Mutations in an antibody Fv against an SRPBCC family protein from Chloroflexota

The binder covers a largely hydrophobic surface of this SRPBCC family protein: a helical stretch rich in leucine and alanine and bearing a lysine, the glycine-rich loop leading into it, and a neighbouring loop and strand. All structures and binding outcomes here are computed rather than measured.

Target sequence: MQHLSESITINASPEAIWKLLTTPDLILQWFAGIDSVQASPDYPAVGSQISGSYKVLGVELRATQTVQEIQPNSAIHYTLEGLVTGTQRWQLSETNDGVRLSVSMDYNLSGGVLGKLAEPAVHQVNLNNAKQSLANIKAMAER

Starting design: VH: QVQLQQSGPELVRPGVSVKISCKGSGYDFTYEFIHWVKQSHAESLEWIGVILAYNGRTNYNQKFKDKATMTVDISSSTAYLELARLTSEDSAIYYCARATLGFGGLEYWGQGTLVTVSS VL: DIVMTQTPKFLLVSAGDKVTITCKASQSVSNYLTWYQQKPGQSPKLLIYYATKRHAGVPDRFTGSGYGTDFTFTISTVQAEDLAVYFCQQGNDFPVTFGGGTKVEIK

Here is the predicted structure of the unmutated complex.
Amino acid sequence: MQHLSESITINASPEAIWKLLTTPDLILQWFAGIDSVQASPDYPAVGSQISGSYKVLGVELRATQTVQEIQPNSAIHYTLEGLVTGTQRWQLSETNDGVRLSVSMDYNLSGGVLGKLAEPAVHQVNLNNAKQSLANIKAMAER
Amino acid sequence: QVQLQQSGPELVRPGVSVKISCKGSGYDFTYEFIHWVKQSHAESLEWIGVILAYNGRTNYNQKFKDKATMTVDISSSTAYLELARLTSEDSAIYYCARATLGFGGLEYWGQGTLVTVSS
Amino acid sequence: DIVMTQTPKFLLVSAGDKVTITCKASQSVSNYLTWYQQKPGQSPKLLIYYATKRHAGVPDRFTGSGYGTDFTFTISTVQAEDLAVYFCQQGNDFPVTFGGGTKVEIK
């Protein structure tokens, strides 16, 4: 089980950041490493899905995120299916310096022995992508 | 086209070490998992270990831990298997084989390197 | 180590016969089970991965099934070119282990 948690402070309203987090066409723009995004018609309702493909260690992977819980302008929680399985959580909180956007993931890498051998490298890629994605969201929200 | 080309046959005396090469071509070697497999006879495949080219991380079958050393040179797209202090029990065909994170199993195999240890 | 018990060790069959080979794992390997074909003088060739998926270019007569500990490989109508040794392999836990092989000969 791997864990990552990253945050960034953004000088924008929670509503503006939330639109970036929950609009598939905008997600395609800020999500580091992602090649495609498809959402079910009711996204981001509970039970709806958003899928994408991205490259990890030279392999193009399709990942599916199912919305487990949503609090508009505040939090969205996903379960993850595919080569990476687990949970992903996004949270907004207001601070004196702006809005803190946090992302966290708890996950396992599938693929048997290859997954076990590659976990440290995949974790580093996921961590770097999380940091870049937060920076992209900040840039888009503060433009 | 993905290809794995192994070094040629080795005929050696007991007690010597040998180093087998496995050169990949036609793709980016950086993200490959290179496995090494020993075949002592037609119905015997033994896994030696695996190396992830990206960072050199390995896992060895405990049976081969003191016998085998796996390395990778990314700049030349070549994996190596070194076998130490050879005995007649080390006589076999040695294969390298490639896997990627997205596929289960050894998708591409080298042609094999025959090692013969004789007195 | 996970022991892969592969049966039978030898089959002598006629062209057109159905061939069935089984592998039993000493503990669950989920679906991380692979089948290989090795013809005389050649390297092993991947046929089936993730227990049931045919690799590209593998004819429909080759199928795999199973999950957990019990796996089956089938050639529905064996052909002369299918003369080979067949191996199963688990990739769930280190060390990776192979079955003992099944030699298939055609009359």

Numbering is sequential along each chain, not by an antibody scheme. Initially, the heavy chain covers target Leu57, Leu114, Leu117 and Ala118, while the light chain meets target Gly111 to Val113 and Lys116.

1. With heavy-chain Tyr31Lys + light-chain Asp93Glu, the candidate is a weaker predicted binder than the starting design. The lysine still lies against target Leu57 and Gly58, but the longer glutamate loses the salt bridge to target Lys116, suggesting that this pairing depends on geometry as well as charge.

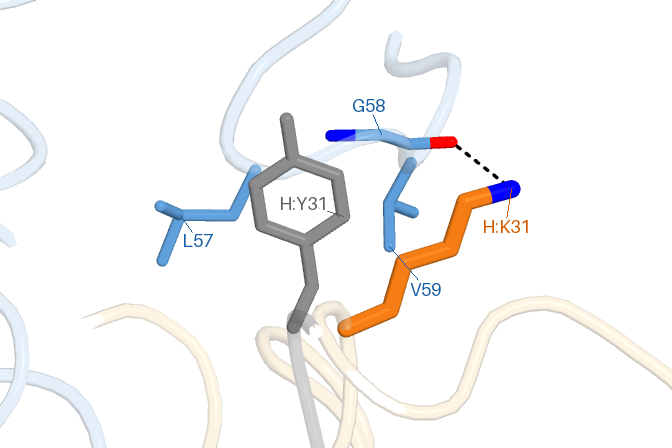
Heavy-chain Tyr31Lys near target Leu57, Gly58 and Val59, with the old side chain gray, the new one orange and target residues blue. Each close-up shows one of several predicted models, with close polar atoms joined by dashes; the text counts only contacts that most of the models share.

2. Introducing light-chain Gly91Leu + Asp93Tyr impairs predicted binding. Leucine keeps the backbone hydrogen bond to target Val113 and adds packing there, while tyrosine gives up the salt bridge to target Lys116. The lost charge pair may outweigh the added contact.

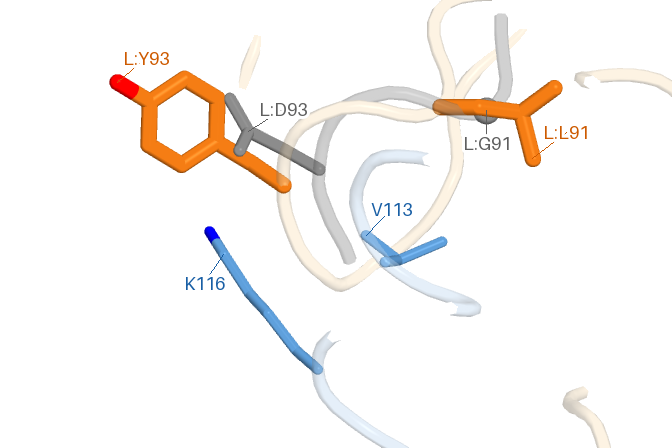
Light-chain Gly91Leu + Asp93Tyr beside target Val113 and Lys116.

3. Following heavy-chain Tyr31Arg + Leu101Asp + light-chain Asn92Gln, the target is expected to be bound far less well. The candidate cannot be placed reliably, so its contacts are unknown. Heavy-chain Leu101 otherwise sits against target Leu83, Leu109 and Leu114, where burying a carboxylate is plausibly costly.

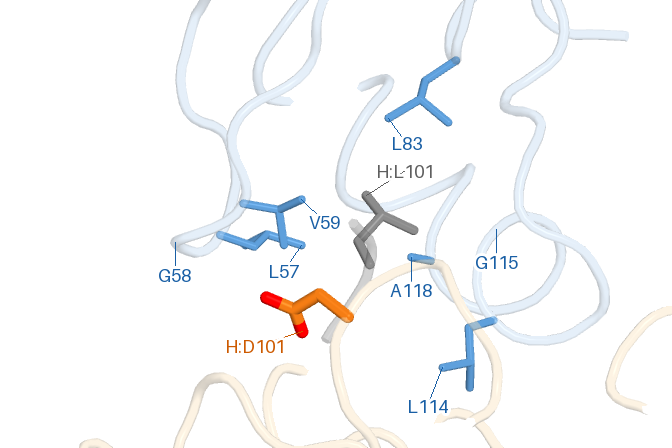
Heavy-chain Leu101Asp among target Leu57, Val59, Leu83, Leu114 and Ala118.

4. The candidate carrying heavy-chain Ile51Val + Leu52Arg falls far short of the starting design in modelled binding. Its position on the target is uncertain. The original isoleucine makes no stable contact, whereas the leucine covers target Leu117 and Ala118, a nonpolar patch probably ill suited to arginine.

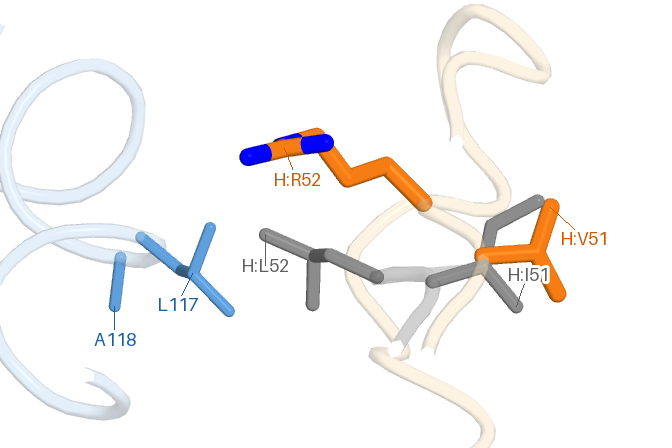
Heavy-chain Ile51Val + Leu52Arg near target Leu117 and Ala118.

5. Swapping in heavy-chain Leu52Ile + Gly102Asp + light-chain Tyr32Val + Gly91Phe gives a weaker predicted binder. Isoleucine loses hold of target Leu117 and Ala118, and valine lacks tyrosine's hydrogen bond to the target Gly111 backbone. Phenylalanine reaches target Leu114, but the binder shifts, and heavy-chain Val50 and Arg57 also leave target Leu117.

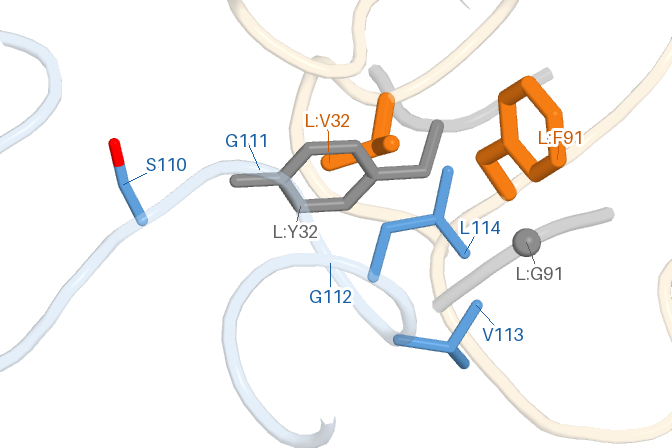
Light-chain Tyr32Val + Gly91Phe along target Ser110 to Leu114.

6. Introduced into the starting design, heavy-chain Leu52Tyr + Thr58Ser improves predicted binding, and both mutations are carried forward. Tyrosine covers target Leu117 and Ala118 as leucine does, and serine, like threonine, only grazes Leu117. The broad ring may fit the helix better, though the unchanged partners leave the gain unexplained.

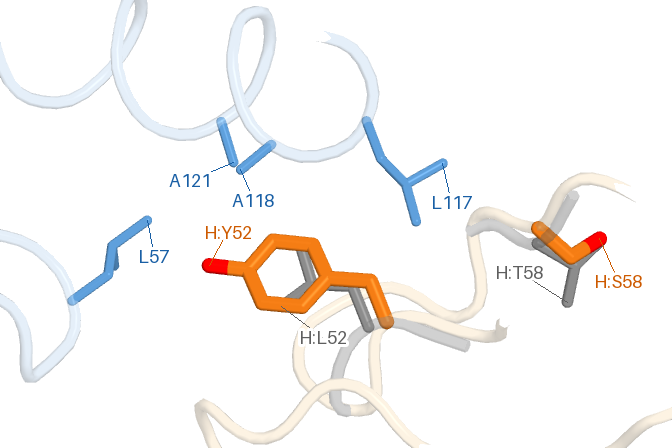
Heavy-chain Leu52Tyr + Thr58Ser with target Leu57, Leu117, Ala118 and Ala121.

7. After heavy-chain Asn55Asp + Leu106Met + light-chain Gly91Ser, the target is predicted to be bound better than by the best design so far, and all three are kept. Serine preserves the backbone hydrogen bond to target Val113, aspartate stays marginal to target Ala121, and methionine makes no lasting contact. The contacts do not account for the improvement.

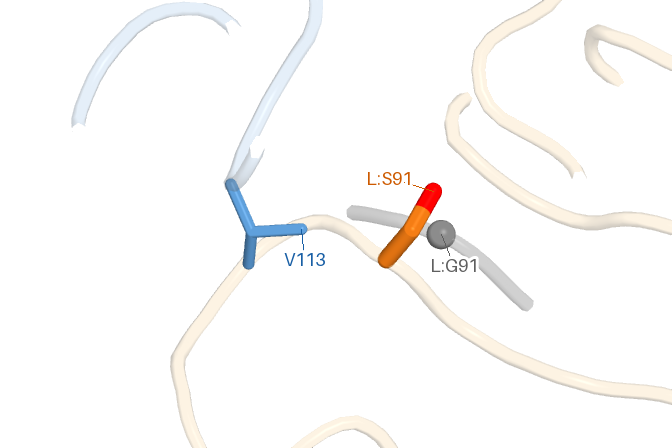
Light-chain Gly91Ser beside target Val113.

8. The candidate with heavy-chain Thr30Arg + Glu32Gly + Gly104Ile + light-chain Tyr50Asp outperforms the best design so far in computed binding and replaces it. Unlike glycine, isoleucine reaches target Gly111 and Leu114, while heavy-chain Leu101 trades target Leu114 for Leu57 and Ala118. The other new residues make no stable contact. Wider hydrophobic coverage is a plausible cause, but no mutation is tested alone.

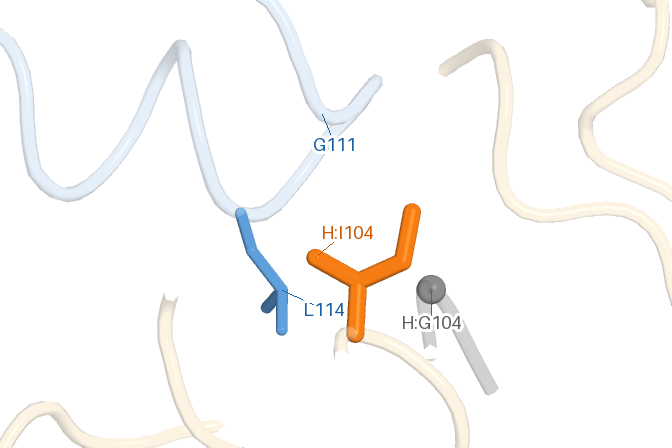
Heavy-chain Gly104Ile with target Gly111 and Leu114.

9. With light-chain Ser91Gln + Asn92Val, the binder ends up weaker in prediction. The backbone hydrogen bonds to target Val113 and Lys116 survive, yet heavy-chain Ile104 loses target Gly111 and Leu114. The cost may therefore be indirect, through disturbed packing nearby.

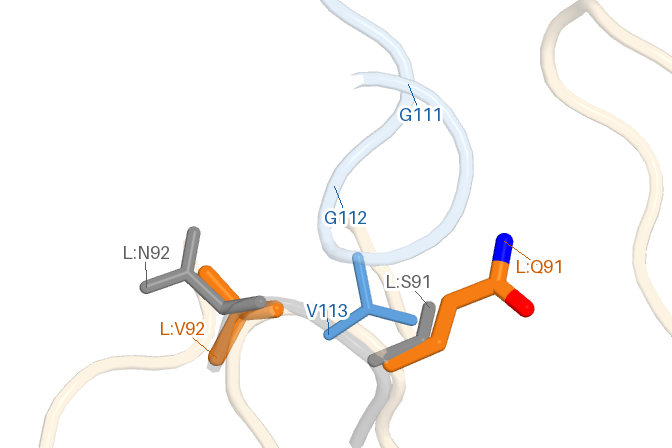
Light-chain Ser91Gln + Asn92Val near target Gly111, Gly112 and Val113.

10. Introducing heavy-chain Tyr52Leu + Leu101Val greatly impairs predicted binding. The restored leucine fails to hold target Leu117 and Ala118, and the shorter valine meets target Val59 instead of Leu57 and Ala118. Heavy-chain Val50 and Ile104 also lose their helix contacts, suggesting a general loosening of the hydrophobic centre.

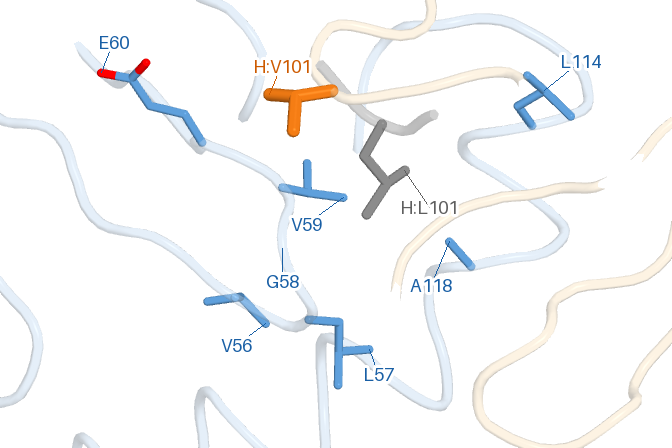
Heavy-chain Leu101Val with target Val56 to Glu60, Leu114 and Ala118.

11. Following heavy-chain Tyr52Pro + Arg57Ser + light-chain Asp93Asn, expected binding is far weaker than for the best design so far. Proline keeps target Leu117 but not Ala118, serine gives up arginine's packing against target Leu117 and Pro120, and neutral asparagine loses the salt bridge to target Lys116. These losses along the helix probably compound one another.

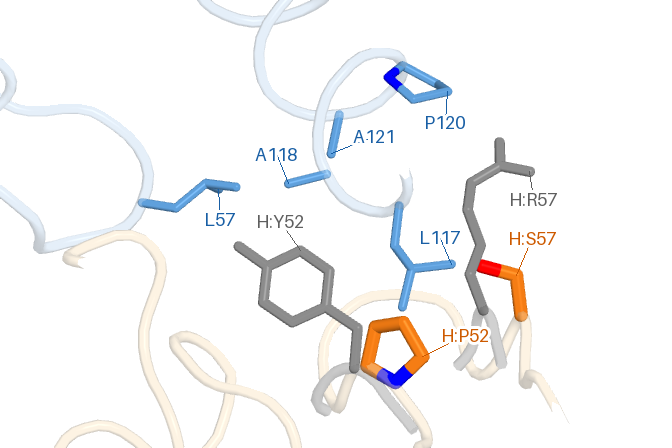
Heavy-chain Tyr52Pro + Arg57Ser near target Leu117, Ala118, Pro120 and Ala121.

12. The candidate carrying heavy-chain Arg57Ser + Leu101Phe + light-chain Tyr32Trp + Phe94Trp underperforms the best design so far in modelled binding. The new phenylalanine reaches a wider patch, including target Val59, Leu61 and Val122, and light-chain Trp94 adds target Leu117. However, the hydrogen bond to target Gly111 and arginine's packing disappear, and heavy-chain Ile104 leaves target Leu114. Extra aromatic bulk apparently does not compensate.

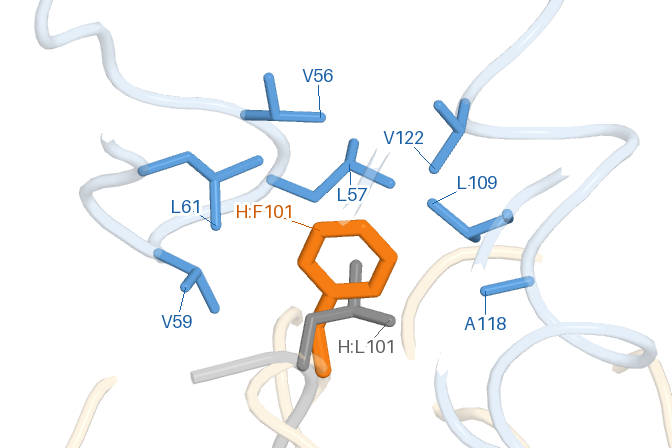
Heavy-chain Leu101Phe among target Val56, Val59, Leu61, Leu109, Ala118 and Val122.

13. Swapping in heavy-chain Arg57Leu + Gly102Leu + light-chain Asn92Phe + Asp93Val leaves predicted binding about level with the best design so far, which stays in place. Both polar links to target Lys116 vanish, and heavy-chain Leu57 keeps target Pro120 but not Leu117. New packing may offset this: heavy-chain Leu102 meets target Val59, and heavy-chain Phe103 meets target Leu83, Ser110 and Gly111.

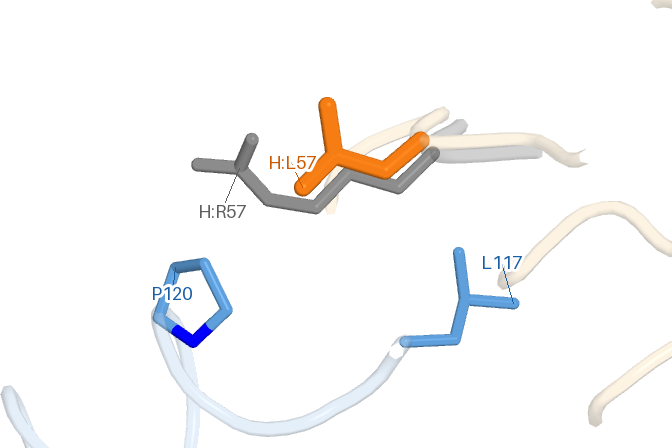
Heavy-chain Arg57Leu beside target Leu117 and Pro120.

14. When introduced, heavy-chain Tyr54Ile + Arg57Lys + Ile104Phe + light-chain Phe94Leu reduces computed binding. Lysine and leucine keep their predecessors' partners, and the new phenylalanine adds target Leu83 and Gly115. The drop may reflect the loss of tyrosine's packing against target Leu57 and Ala121, together with both light-chain links to target Lys116.

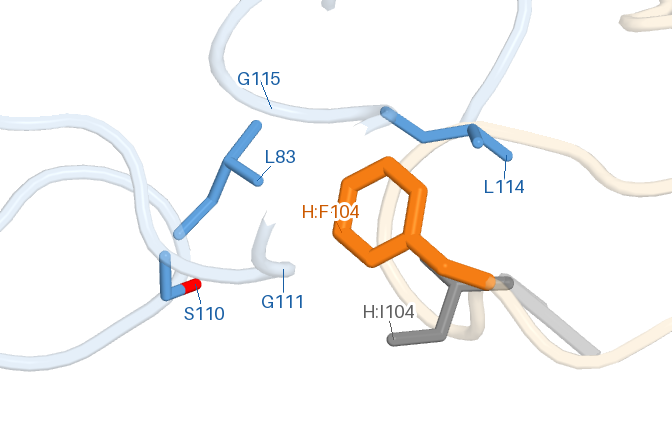
Heavy-chain Ile104Phe with target Leu83, Ser110, Gly111, Leu114 and Gly115.

15. After heavy-chain Tyr31Asn + Phe33Met + light-chain Tyr32Arg + Ser91Thr, the target is predicted to be bound far less well. No dependable complex emerges to show the new contacts. The replaced aromatic rings cover target Leu57 and Gly58, the helix and the glycine-rich loop, so removing them together plausibly weakens much of the interface.

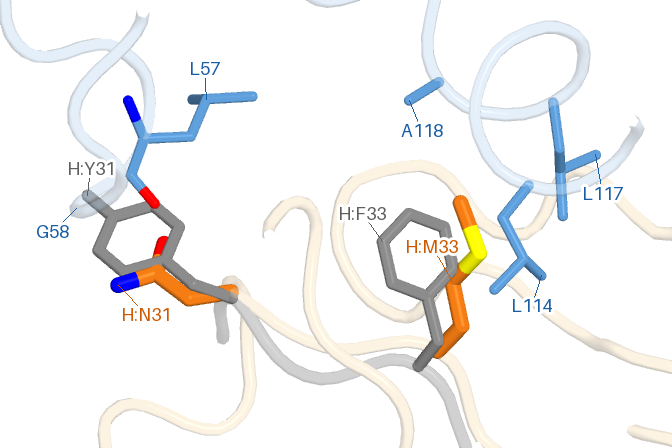
Heavy-chain Tyr31Asn + Phe33Met near target Leu57, Gly58, Leu114, Leu117 and Ala118.

The best design overall is candidate 8, predicted to bind far better than the start, with a confidently modelled interface. It carries heavy-chain Thr30Arg + Glu32Gly + Leu52Tyr + Asn55Asp + Thr58Ser + Gly104Ile + Leu106Met and light-chain Tyr50Asp + Gly91Ser.

Final design: VH: QVQLQQSGPELVRPGVSVKISCKGSGYDFRYGFIHWVKQSHAESLEWIGVIYAYDGRSNYNQKFKDKATMTVDISSSTAYLELARLTSEDSAIYYCARATLGFIGMEYWGQGTLVTVSS VL: DIVMTQTPKFLLVSAGDKVTITCKASQSVSNYLTWYQQKPGQSPKLLIYDATKRHAGVPDRFTGSGYGTDFTFTISTVQAEDLAVYFCQQSNDFPVTFGGGTKVEIK

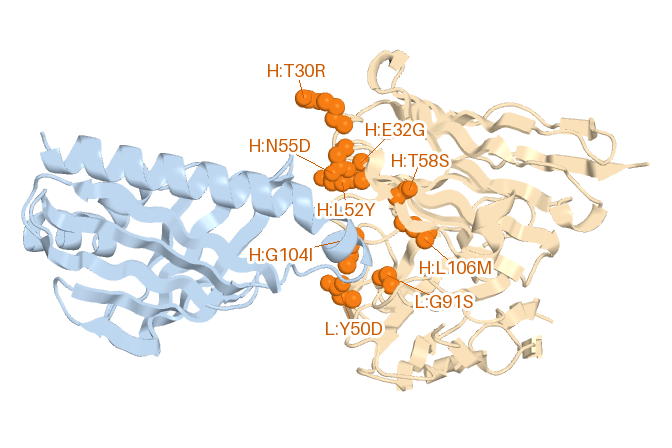
The final complex, with the target pale blue, the binder pale orange and side chains that differ from the start as orange spheres.

The predictions favor hydrophobic coverage of target Leu114, Leu117 and Ala118, although grouped mutations make each positional preference an inference. That coverage comes from aromatic heavy-chain Phe33 and Tyr52 and aliphatic Val50, Leu101 and Ile104. Around it, heavy-chain Tyr31 and Tyr54 lay rings against target Leu57, and the long heavy-chain Arg57 spans target Leu117 and Pro120.

On the light chain, they favor Tyr32 for its hydrogen bond to target Gly111, a small residue at 91 and Phe94 against target Val113, and Asn92 and Asp93 paired with target Lys116. The salt bridge is lost without a net predicted penalty only alongside new packing elsewhere. The predictions disfavor charged or smaller side chains at heavy-chain 52 and 101, stripping out the contacting aromatic rings, and adding bulk at the expense of existing helix contacts.